# Mutating an antibody against an SCP-2 sterol transfer family protein

The starting design is an antibody Fv that sits on a mostly helical face of its target, an SCP-2 sterol transfer family protein from Larsenimonas. Every structure and binding outcome here is computed rather than measured.

Target: MKLRFVLWMLGQLLKRAWRRQPEFRDAVAEKGPLHFGIGLEDLSVARHYHLHADGVEAGEGLPISTQLELRFRDADAAVAFLKRPSPRHFREALMSHRLRVVGDVARLDTLQALLRYLRR

Starting design: VH: QVQLKQSGAELMKPGASVKISCKATGYIKTPNSFEWVKQRPGHGLEWIGEIYALWGETNYNEKFKGKATLTADTSSNTAYMQLSSLTSEDSAVYYCARWVLLQKGGVLSFGMVFWGQGTSVTVSS VL: DIQLTQSPASLSASVGETVTITCRASGNILGNLAWYQQKQGKSPQLLVYNANLLEDGVPSRFSGSGSGTQYSLKINSLQPEDFGNYYCQHHSKYPLTFGGGTKLELK

Predicted structure:
């Protein structure tokens, strides 16, 4: 399944952005910490990511400490969003019911601002 | 206490261009877009387009491509709409509005909760 | 593009009556429908979002319902302050569109 690889790659891209982009580190220090997860509604495929002042960690599943979860109806919807994450694509996924948000929705502005750094 | 304050009324000649501003104060959750809506007398509401200021992403109603140009200045939290090649059909009240992420009983949705006061543009003949 | 057809275009009613305004979409909008009230010379105000959820501060005599392509706004026990224009609006896909409006007049 392609989704497991894409979620693993997201963790690698976040770690690379942390190592290589001072502006990303500054943004995380200013707006973080952020602990978020992405997966399918049934949680058969899910990963979590913890962005904080000292770095980036990632792992499988959605622990209870996760502040914000993006749950996709199917793998194709998840992959489509993760290839081109933007506020427009986020809103389209919500409006079509392919995406559901669980947890602290106030953290969505932080997530979208930080994902911007991955389009480099 | 989100507020949207639009620039004042404009009286314009045909063929000219006009730029309308919409200054936002107060905090709004993501997504952070400015929406633009046209209302002519005796007509309903028409969505012109939107801009996501931090991302620089715009999205236009096809009907208004070439007519409207949306820009934003993130440092002043101000959105702009420029209307070009004005005709009498462009005489209208123009609103800016903001989508708000709304949550009630675990349901997450969107609504245009905050509206500017409107800017009247009159194109003389 | 999804087109919204509101009916009726205008409606006269007395205080205390119950009125219903309908909004039909040309395609499934998955409950992504809002209702706005606009009084003369004022900006639109959100009443209902997600088809059936009331915005904060909106009186409980307003209610929205519907799914798929058929939606309605109901106003129970009409009050004098309820007259004005009502618009439905979808955000299911781009472009966002509004219904043609319903003018509600006090009889």
């Amino acid at each position: 399944m392609k989704l497991r690889f894409v979620l693993w790659m997201l963790g690698q891209l976040l770690k690379r952005a942390w190592r290589r982009q001072p502006e990303f580190r500054d943004a995380v220090a200013e707006k973080g910490p952020l602990h978020f997860g992405i997966g399918l509604e049934d949680l058969s495929v899910a990963r979590h990511y913890h962005l904080h002042a000292d770095g980036v960690e990632a792992g499988e599943g959605l622990p209870i400490s996760t502040q914000l979860e993006l749950r996709f109806r199917d793998a194709d919807a998840a992959v489509a969003f993760l290839k081109r994450p933007s506020p427009r694509h986020f809103r389209e996924a919500l409006m079509s019911h392919r995406l559901r948000v669980v947890g602290d929705v106030a953290r969505l502005d932080t997530l979208q601002a930080l994902l911007r750094y991955l389009r480099r | 206490q989100v507020q949207l304050k639009q620039s004042g009324a404009e009286l314009m000649k045909p063929g000219a261009s006009v730029k309308i501003s919409c200054k936002a104060t107060g905090y709004i959750k993501t997504p952070n877009s400015f929406e633009w809506v046209k209302q002519r007398p005796g007509h309903g509401l028409e969505w012109i387009g939107e801009i996501y200021a931090l991302w620089g992403e715009t999205n236009y109603n096809e009907k208004f491509k070439g007519k409207a140009t949306l820009t934003a200045d993130t440092s002043s939290n101000t959105a702009y709409m420029q209307l070009s090649s004005l005709t009498s059909e462009d005489s209208a009240v123009y609103y800016c509005a903001r989508w708000v992420l709304l949550q009630k009983g675990g349901v997450l949705s969107f609504g245009m909760v905050f509206w500017g006061q409107g800017t009247s543009v009159t194109v003389s003949s | 593009d999804i087109q919204l057809t509101q009916s009726p275009a205008s409606l006269s009613a007395s205080v205390g009556e119950t009125v219903t305004i309908t909004c039909r979409a040309s395609g499934n909008i998955l409950g992504n429908l809002a209702w706005y009230q606009q009084k003369q010379g004022k900006s639109p105000q959100l009443l209902v979002y997600n088809a059936n959820l009331l915005e904060d501060g909106v009186p409980s005599r307003f209610s929205g319902s519907g799914s798929g392509t058929q939606y309605s706004l109901k106003i129970n026990s009409l009050q004098p302050e309820d007259f004005g224009n009502y618009y439905c609006q979808h955000h299911s896909k781009y472009p966002l569109t509004f219904g043609g409006g319903t003018k509600l007049e006090l009889k």

Antibody residues carry H: or L: for the heavy or light chain and are numbered sequentially along each chain. Residues without a prefix belong to the target.

At the start, H:E35 and H:E50 form salt bridges with R91, with H:W99 and H:F110 alongside. H:W55 lies against P87, Q112 and R116, H:L108 meets L94, V101 and V105, and the light chain reaches M95 and S96. Each design is compared with the parent, the best design so far, and its mutations carry forward only if it ranks higher.

## L:H91D

Q: L:H91 rests against M95. What happens when it becomes aspartate?

A: The design is predicted to bind better and becomes the parent. L:D91 trades the M95 contact for a salt bridge with the target's R91. That arginine already has acidic partners, but its broad, positively charged end can apparently use another.

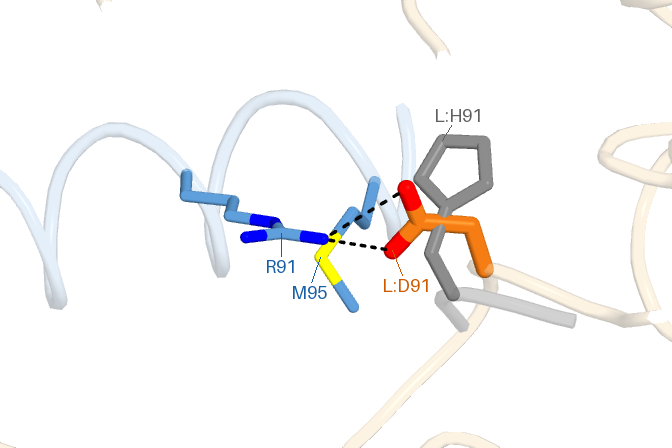
L:H91D beside R91 and M95, with the old side chain gray, the new one orange and target residues blue. The close-ups each come from a single predicted structure, whose polar contacts are dashed; the discussion ignores those that don't recur across predictions.

## H:L108Q and H:S109V

Q: H:L108 touches V101 and V105, while H:S109 has no lasting target contact. How do glutamine and valine fare in their places?

A: The pair is computed to be favorable, and both are kept. H:Q108 leaves V105 but stays against V101 and hydrogen-bonds to its backbone. H:V109 remains off the target, while L:N32 gains a hydrogen bond to H97. An amide suits exposed strand backbone, which may help, but neither mutation can be credited alone.

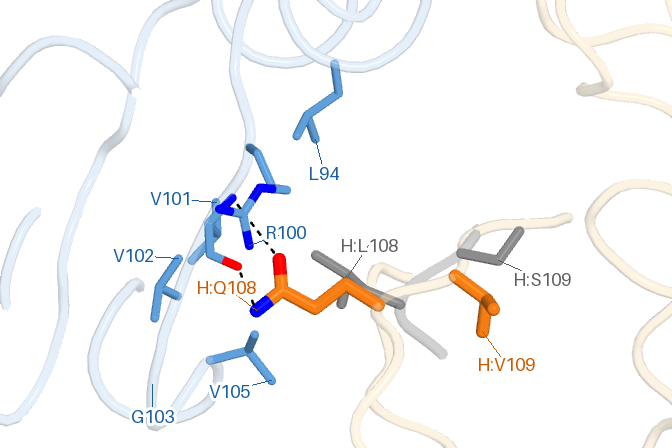
H:L108Q and H:S109V near L94, R100, V101 and V105.

## H:Y52H

Q: H:Y52 lies against P87 and R88. What does histidine do here?

A: Predicted affinity is lower, so tyrosine stays. H:H52 reaches P87 but not R88, suggesting that the smaller ring covers too little of this helix.

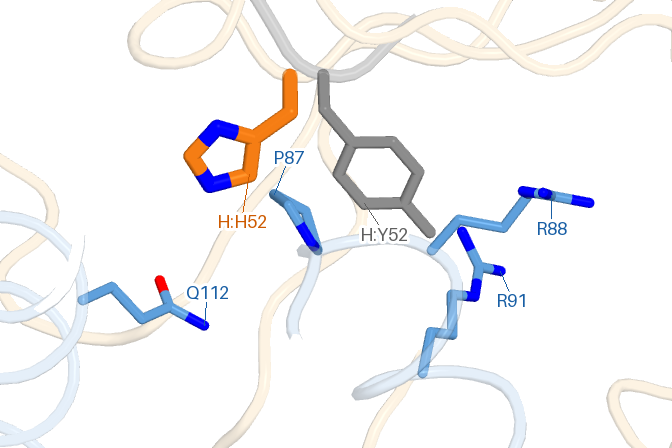
H:Y52H with P87, R88, R91 and Q112.

## H:T30S and H:E50M

Q: H:T30 contacts V105, and H:E50 forms a salt bridge with R91. What follows from serine and methionine, respectively?

A: The design ranks lower than the parent. H:S30 only grazes V105 and D109, and H:M50 hardly meets R91. Losing the charge pair is a plausible cause, though removing threonine's methyl group may also matter.

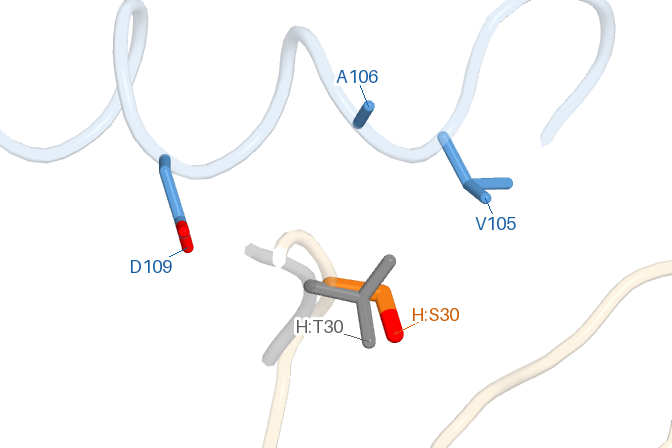
H:T30S near V105, A106 and D109.

## H:F110M

Q: H:F110 sits on L94 and M95. How does methionine compare?

A: The mutation is predicted to be neutral and is not kept. H:M110 touches the same residues, so this patch seems to accept a flexible hydrophobic chain as readily as a ring.

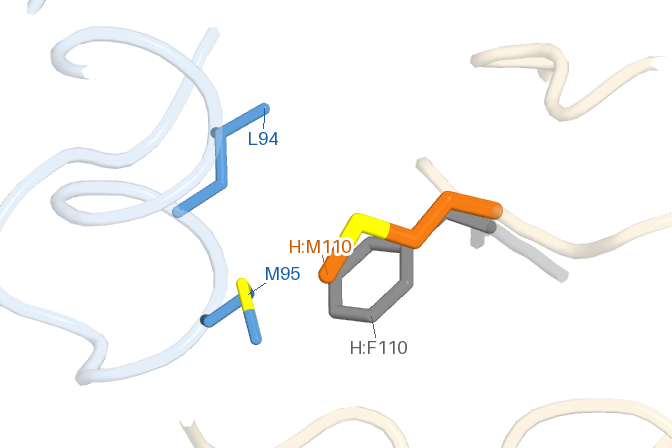
H:F110M beside L94 and M95.

## L:K93Y and L:L96G

Q: L:K93 brushes M95, and L:L96 lightly touches R91 and M95. What if they become tyrosine and glycine?

A: The design is predicted to bind worse. L:Y93 just reaches S96, and L:G96 has no stable contact. The heavy chain gains polar contacts with R88 and R91, but H:L101 comes away from F90 and L94. Glycine may remove support for neighboring loops, although its effect cannot be separated from the tyrosine's.

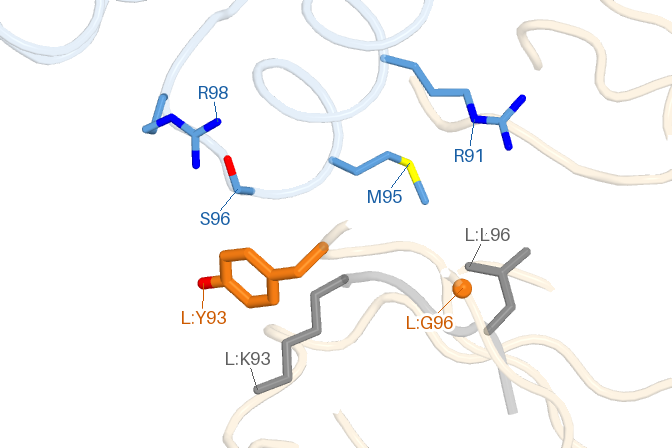
L:K93Y and L:L96G with R91, M95, S96 and R98.

## L:D91Y

Q: L:D91 pairs with the charge of R91. What is the effect of tyrosine?

A: It is predicted to be deleterious. L:Y91 only skims M95, and the hydrogen bond from L:N32 to H97 disappears. The ring seems to offer little in exchange for the salt bridge.

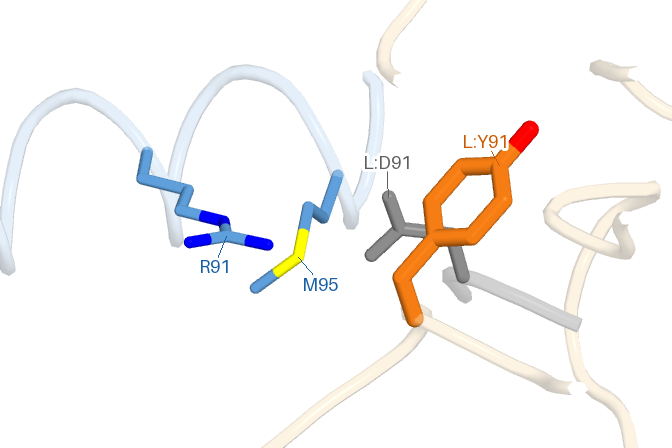
L:D91Y beside R91 and M95.

## L:D91I

Q: What if isoleucine replaces L:D91, the same partner of R91?

A: This design ranks lower, and aspartate stays. L:I91 settles against M95, but the salt bridge is gone and H:L101 loses F90 and L94. Hydrophobic contact at this position appears to be worth less than charge pairing.

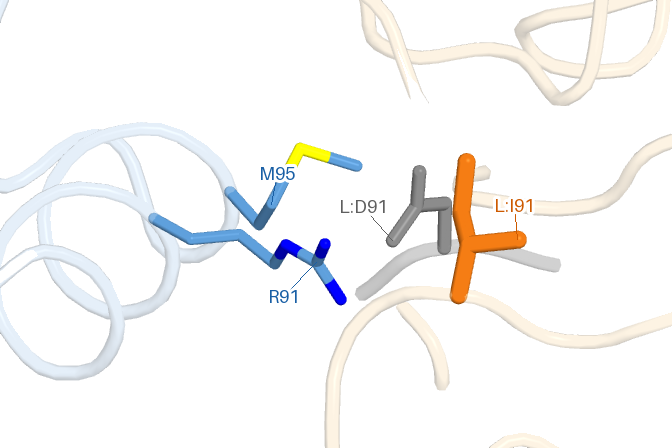
L:D91I beside R91 and M95.

## H:W55Y and H:W99D

Q: H:W55 spans P87, Q112 and R116, and H:W99 lies against R91. How does the design fare with tyrosine and aspartate, respectively?

A: Predicted affinity is far lower. Yet H:Y55 keeps those neighbors and hydrogen-bonds to Q112, and H:D99 forms a salt bridge with R91, so the local contacts do not explain the result. Elsewhere, H:Y27 loses its hydrogen bond to D109, and H:P31 leaves F90 and L108. Replacing both large rings may disturb the wider fit, and another acid may crowd those already around R91.

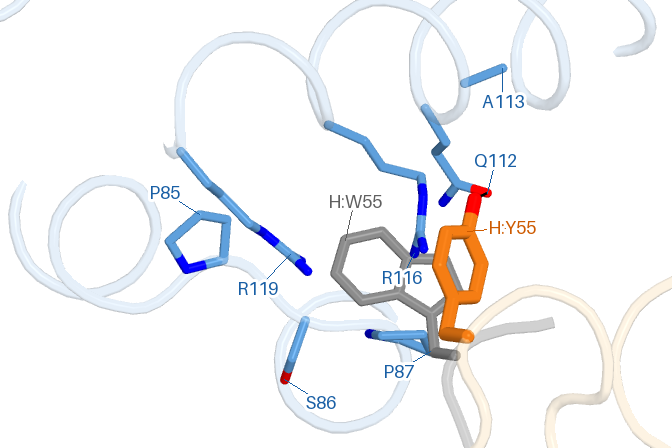
H:W55Y with target residues including P87, Q112 and R116.

## H:L54T

Q: H:L54 makes glancing contact with R116. What does the smaller, more polar threonine do?

A: The design ranks about level with the parent, which keeps leucine. H:T54 touches R116 just as lightly, so there is probably little interaction to gain or lose in this swap.

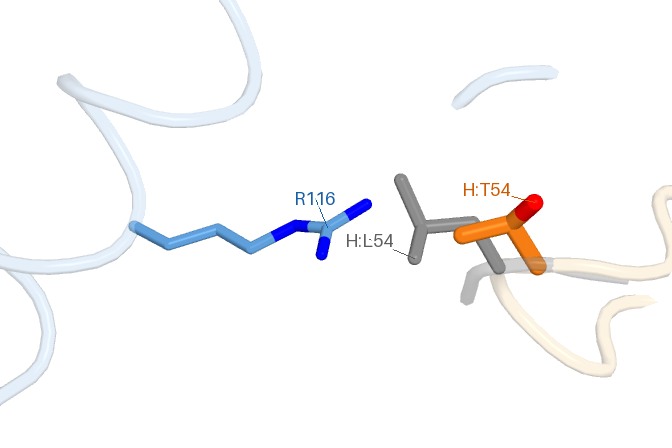
H:L54T beside R116.

## L:S92I

Q: L:S92 sits at the fringe of M95 and S96. What comes of the bulkier isoleucine?

A: The mutation is computed to be unfavorable. L:I92 meets both residues more fully, but H:Y27 loses its hydrogen bond to D109, H:P31 leaves F90 and H:Y52 leaves R88. Added bulk on the light chain may shift the antibody at the heavy chain's expense.

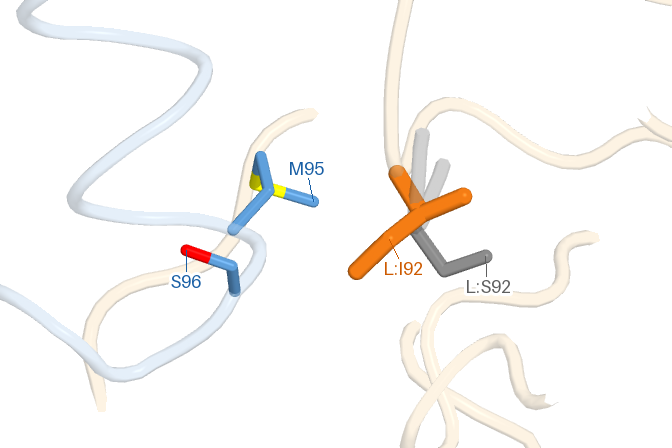
L:S92I beside M95 and S96.

## H:W99A and H:Q108L

Q: H:W99 flanks R91, while H:Q108 touches V101 and hydrogen-bonds to its backbone. What happens with alanine at the former and leucine back at the latter?

A: Together they are predicted to be neutral, and the parent stands. H:A99 scarcely reaches R91, and H:L108 exchanges the hydrogen bond for hydrophobic contact with L94, V101 and V105. Both changes may be mild, or one may offset the other.

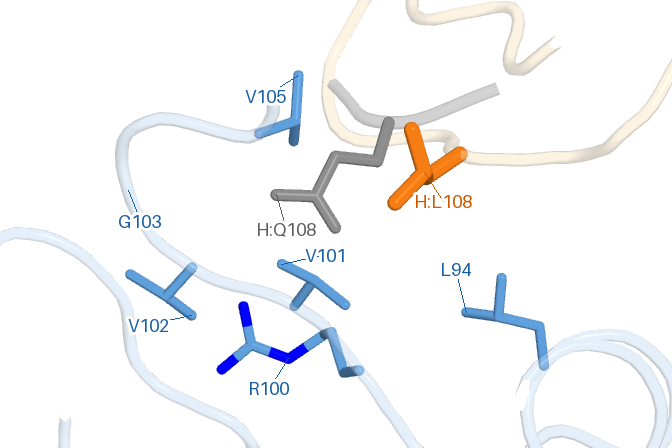
H:Q108L near L94, R100, V101 and V105.

## H:Y52W and L:L30Y

Q: H:Y52 covers P87 and R88. L:L30 touches S96 and H97, with its backbone hydrogen-bonded to H97. How do tryptophan and tyrosine, respectively, compare?

A: Predicted affinity is about the same, and neither is kept. H:W52 meets P87 and R91, while L:Y30 retains its H97 interactions but leaves S96. The larger side chains seem to redistribute contacts without a net gain.

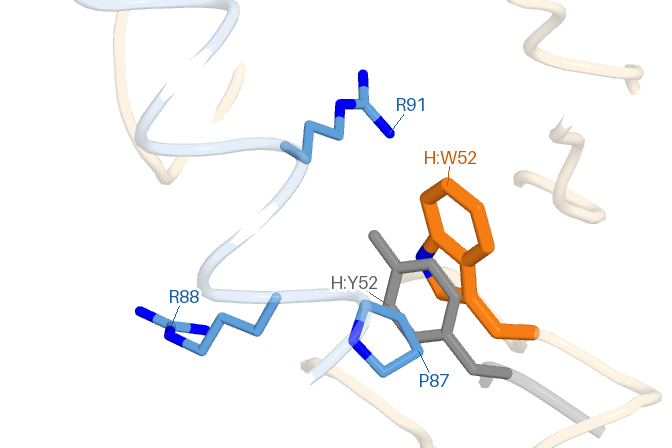
H:Y52W with P87, R88 and R91.

## L:L30E and L:D91L

Q: L:L30 lies along S96 and H97, and L:D91 forms its salt bridge with R91. What if they become glutamate and leucine?

A: The design is predicted to bind far worse. L:E30 keeps S96 but loses H97, and L:L91 only grazes R91 and M95. The missing salt bridge probably contributes, as with the earlier replacements of L:D91, and the glutamate may add to the cost. Net charge is unchanged, which suggests that an acid's placement matters.

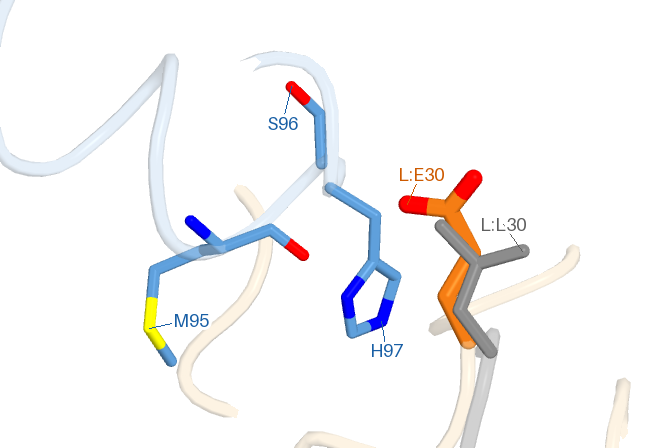
L:L30E near M95, S96 and H97.

## H:E50K

Q: H:E50 is an acidic partner of R91. What does lysine do in its place?

A: The design ranks far lower. Its placement on the target is too uncertain to describe new contacts. A likely reason is that lysine both removes a salt bridge and puts a positive charge where R91 would sit.

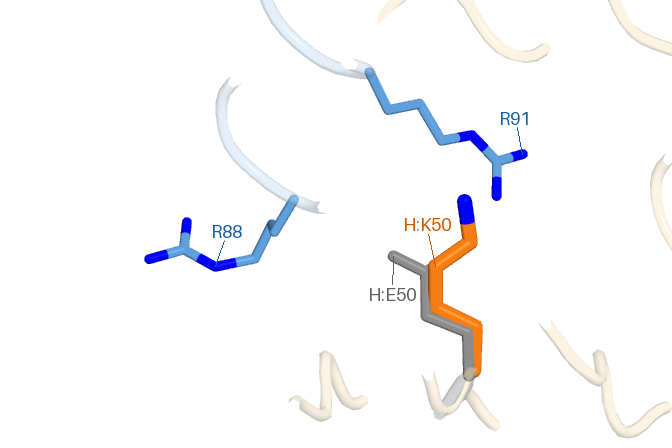
H:E50K laid onto the parent's pose, with R88 and R91.

## H:P31F

Q: H:P31 touches the target's F90 and L108. What follows from phenylalanine?

A: The mutation is predicted to be beneficial, and this design becomes the parent. H:F31 reaches across P87, F90, R91, L94 and Q112, while the backbones of H:K29 and D109 gain a hydrogen bond. The ring probably fills the space between the helices more fully, and removing proline may let the loop adjust.

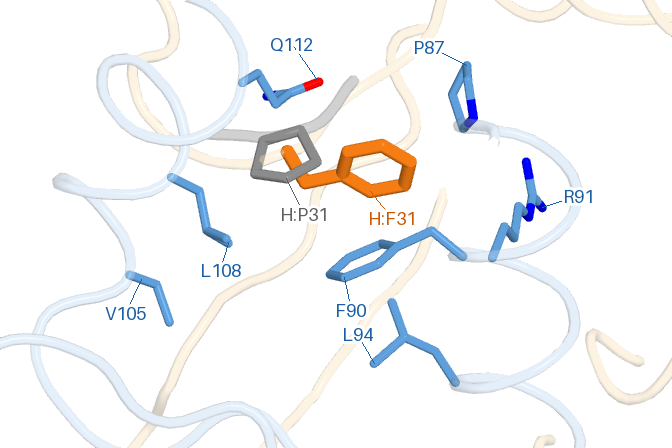
H:P31F among P87, F90, R91, L94, L108 and Q112.

## L:D91W

Q: In the new parent, L:D91 still pairs with R91. How does tryptophan fare there?

A: Predicted affinity is lower, so aspartate remains. L:W91 rests on M95 without the salt bridge, while H:F110 loses M95 and H:L101 loses L94. Even a large ring appears unable to make up for the charge.

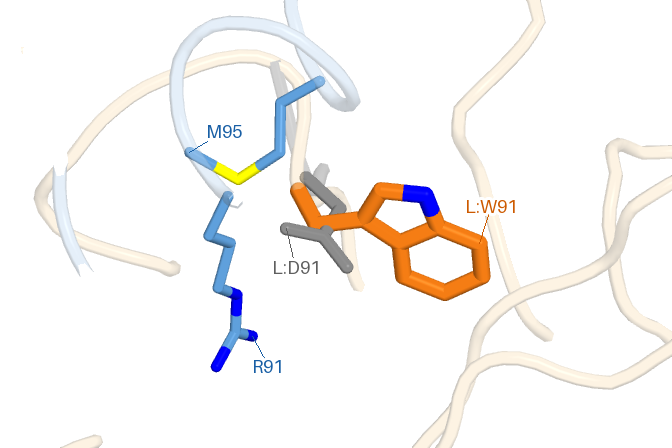
L:D91W beside R91 and M95.

## The resulting design

The best design overall carries L:H91D, H:L108Q, H:S109V and H:P31F. It ranks far higher than the start, and its interface is predicted with confidence.

Final design: VH: QVQLKQSGAELMKPGASVKISCKATGYIKTFNSFEWVKQRPGHGLEWIGEIYALWGETNYNEKFKGKATLTADTSSNTAYMQLSSLTSEDSAVYYCARWVLLQKGGVQVFGMVFWGQGTSVTVSS VL: DIQLTQSPASLSASVGETVTITCRASGNILGNLAWYQQKQGKSPQLLVYNANLLEDGVPSRFSGSGSGTQYSLKINSLQPEDFGNYYCQHDSKYPLTFGGGTKLELK

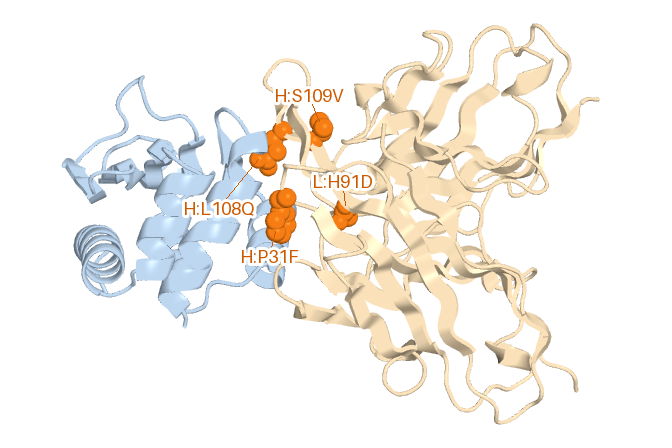
The whole final complex, with the target pale blue, the binder pale orange and side chains that differ from the start as orange spheres.

## What this target wants from a binder

The predictions favor an acidic site for R91, built from H:E35, H:E50 and L:D91. The evidence is clearest at L:91, where aspartate outranks histidine, tyrosine, isoleucine and tryptophan. H:E35 is never mutated, so its role rests on modelled contacts alone.

Around that site, the predictions favor broad aromatic coverage of the helices. Phenylalanine is preferred to proline at H:31, and tyrosine to histidine at H:52, while H:W55 covers P87, Q112 and R116. L94 and M95 accept either phenylalanine or methionine at H:110. Near the V101 strand, glutamine at H:108 with valine at H:109 is favored as a pair, though glutamine is not shown to be essential.

The predictions disfavor a positive charge at H:50, an uncharged residue at L:91 and isoleucine's bulk at L:92. They also disfavor H:W55Y with H:W99D, H:T30S with H:E50M, and L:K93Y with L:L96G. A new salt bridge or closer packing can coincide with lower predicted affinity, so each local gain has to be weighed against what the rest of the interface gives up.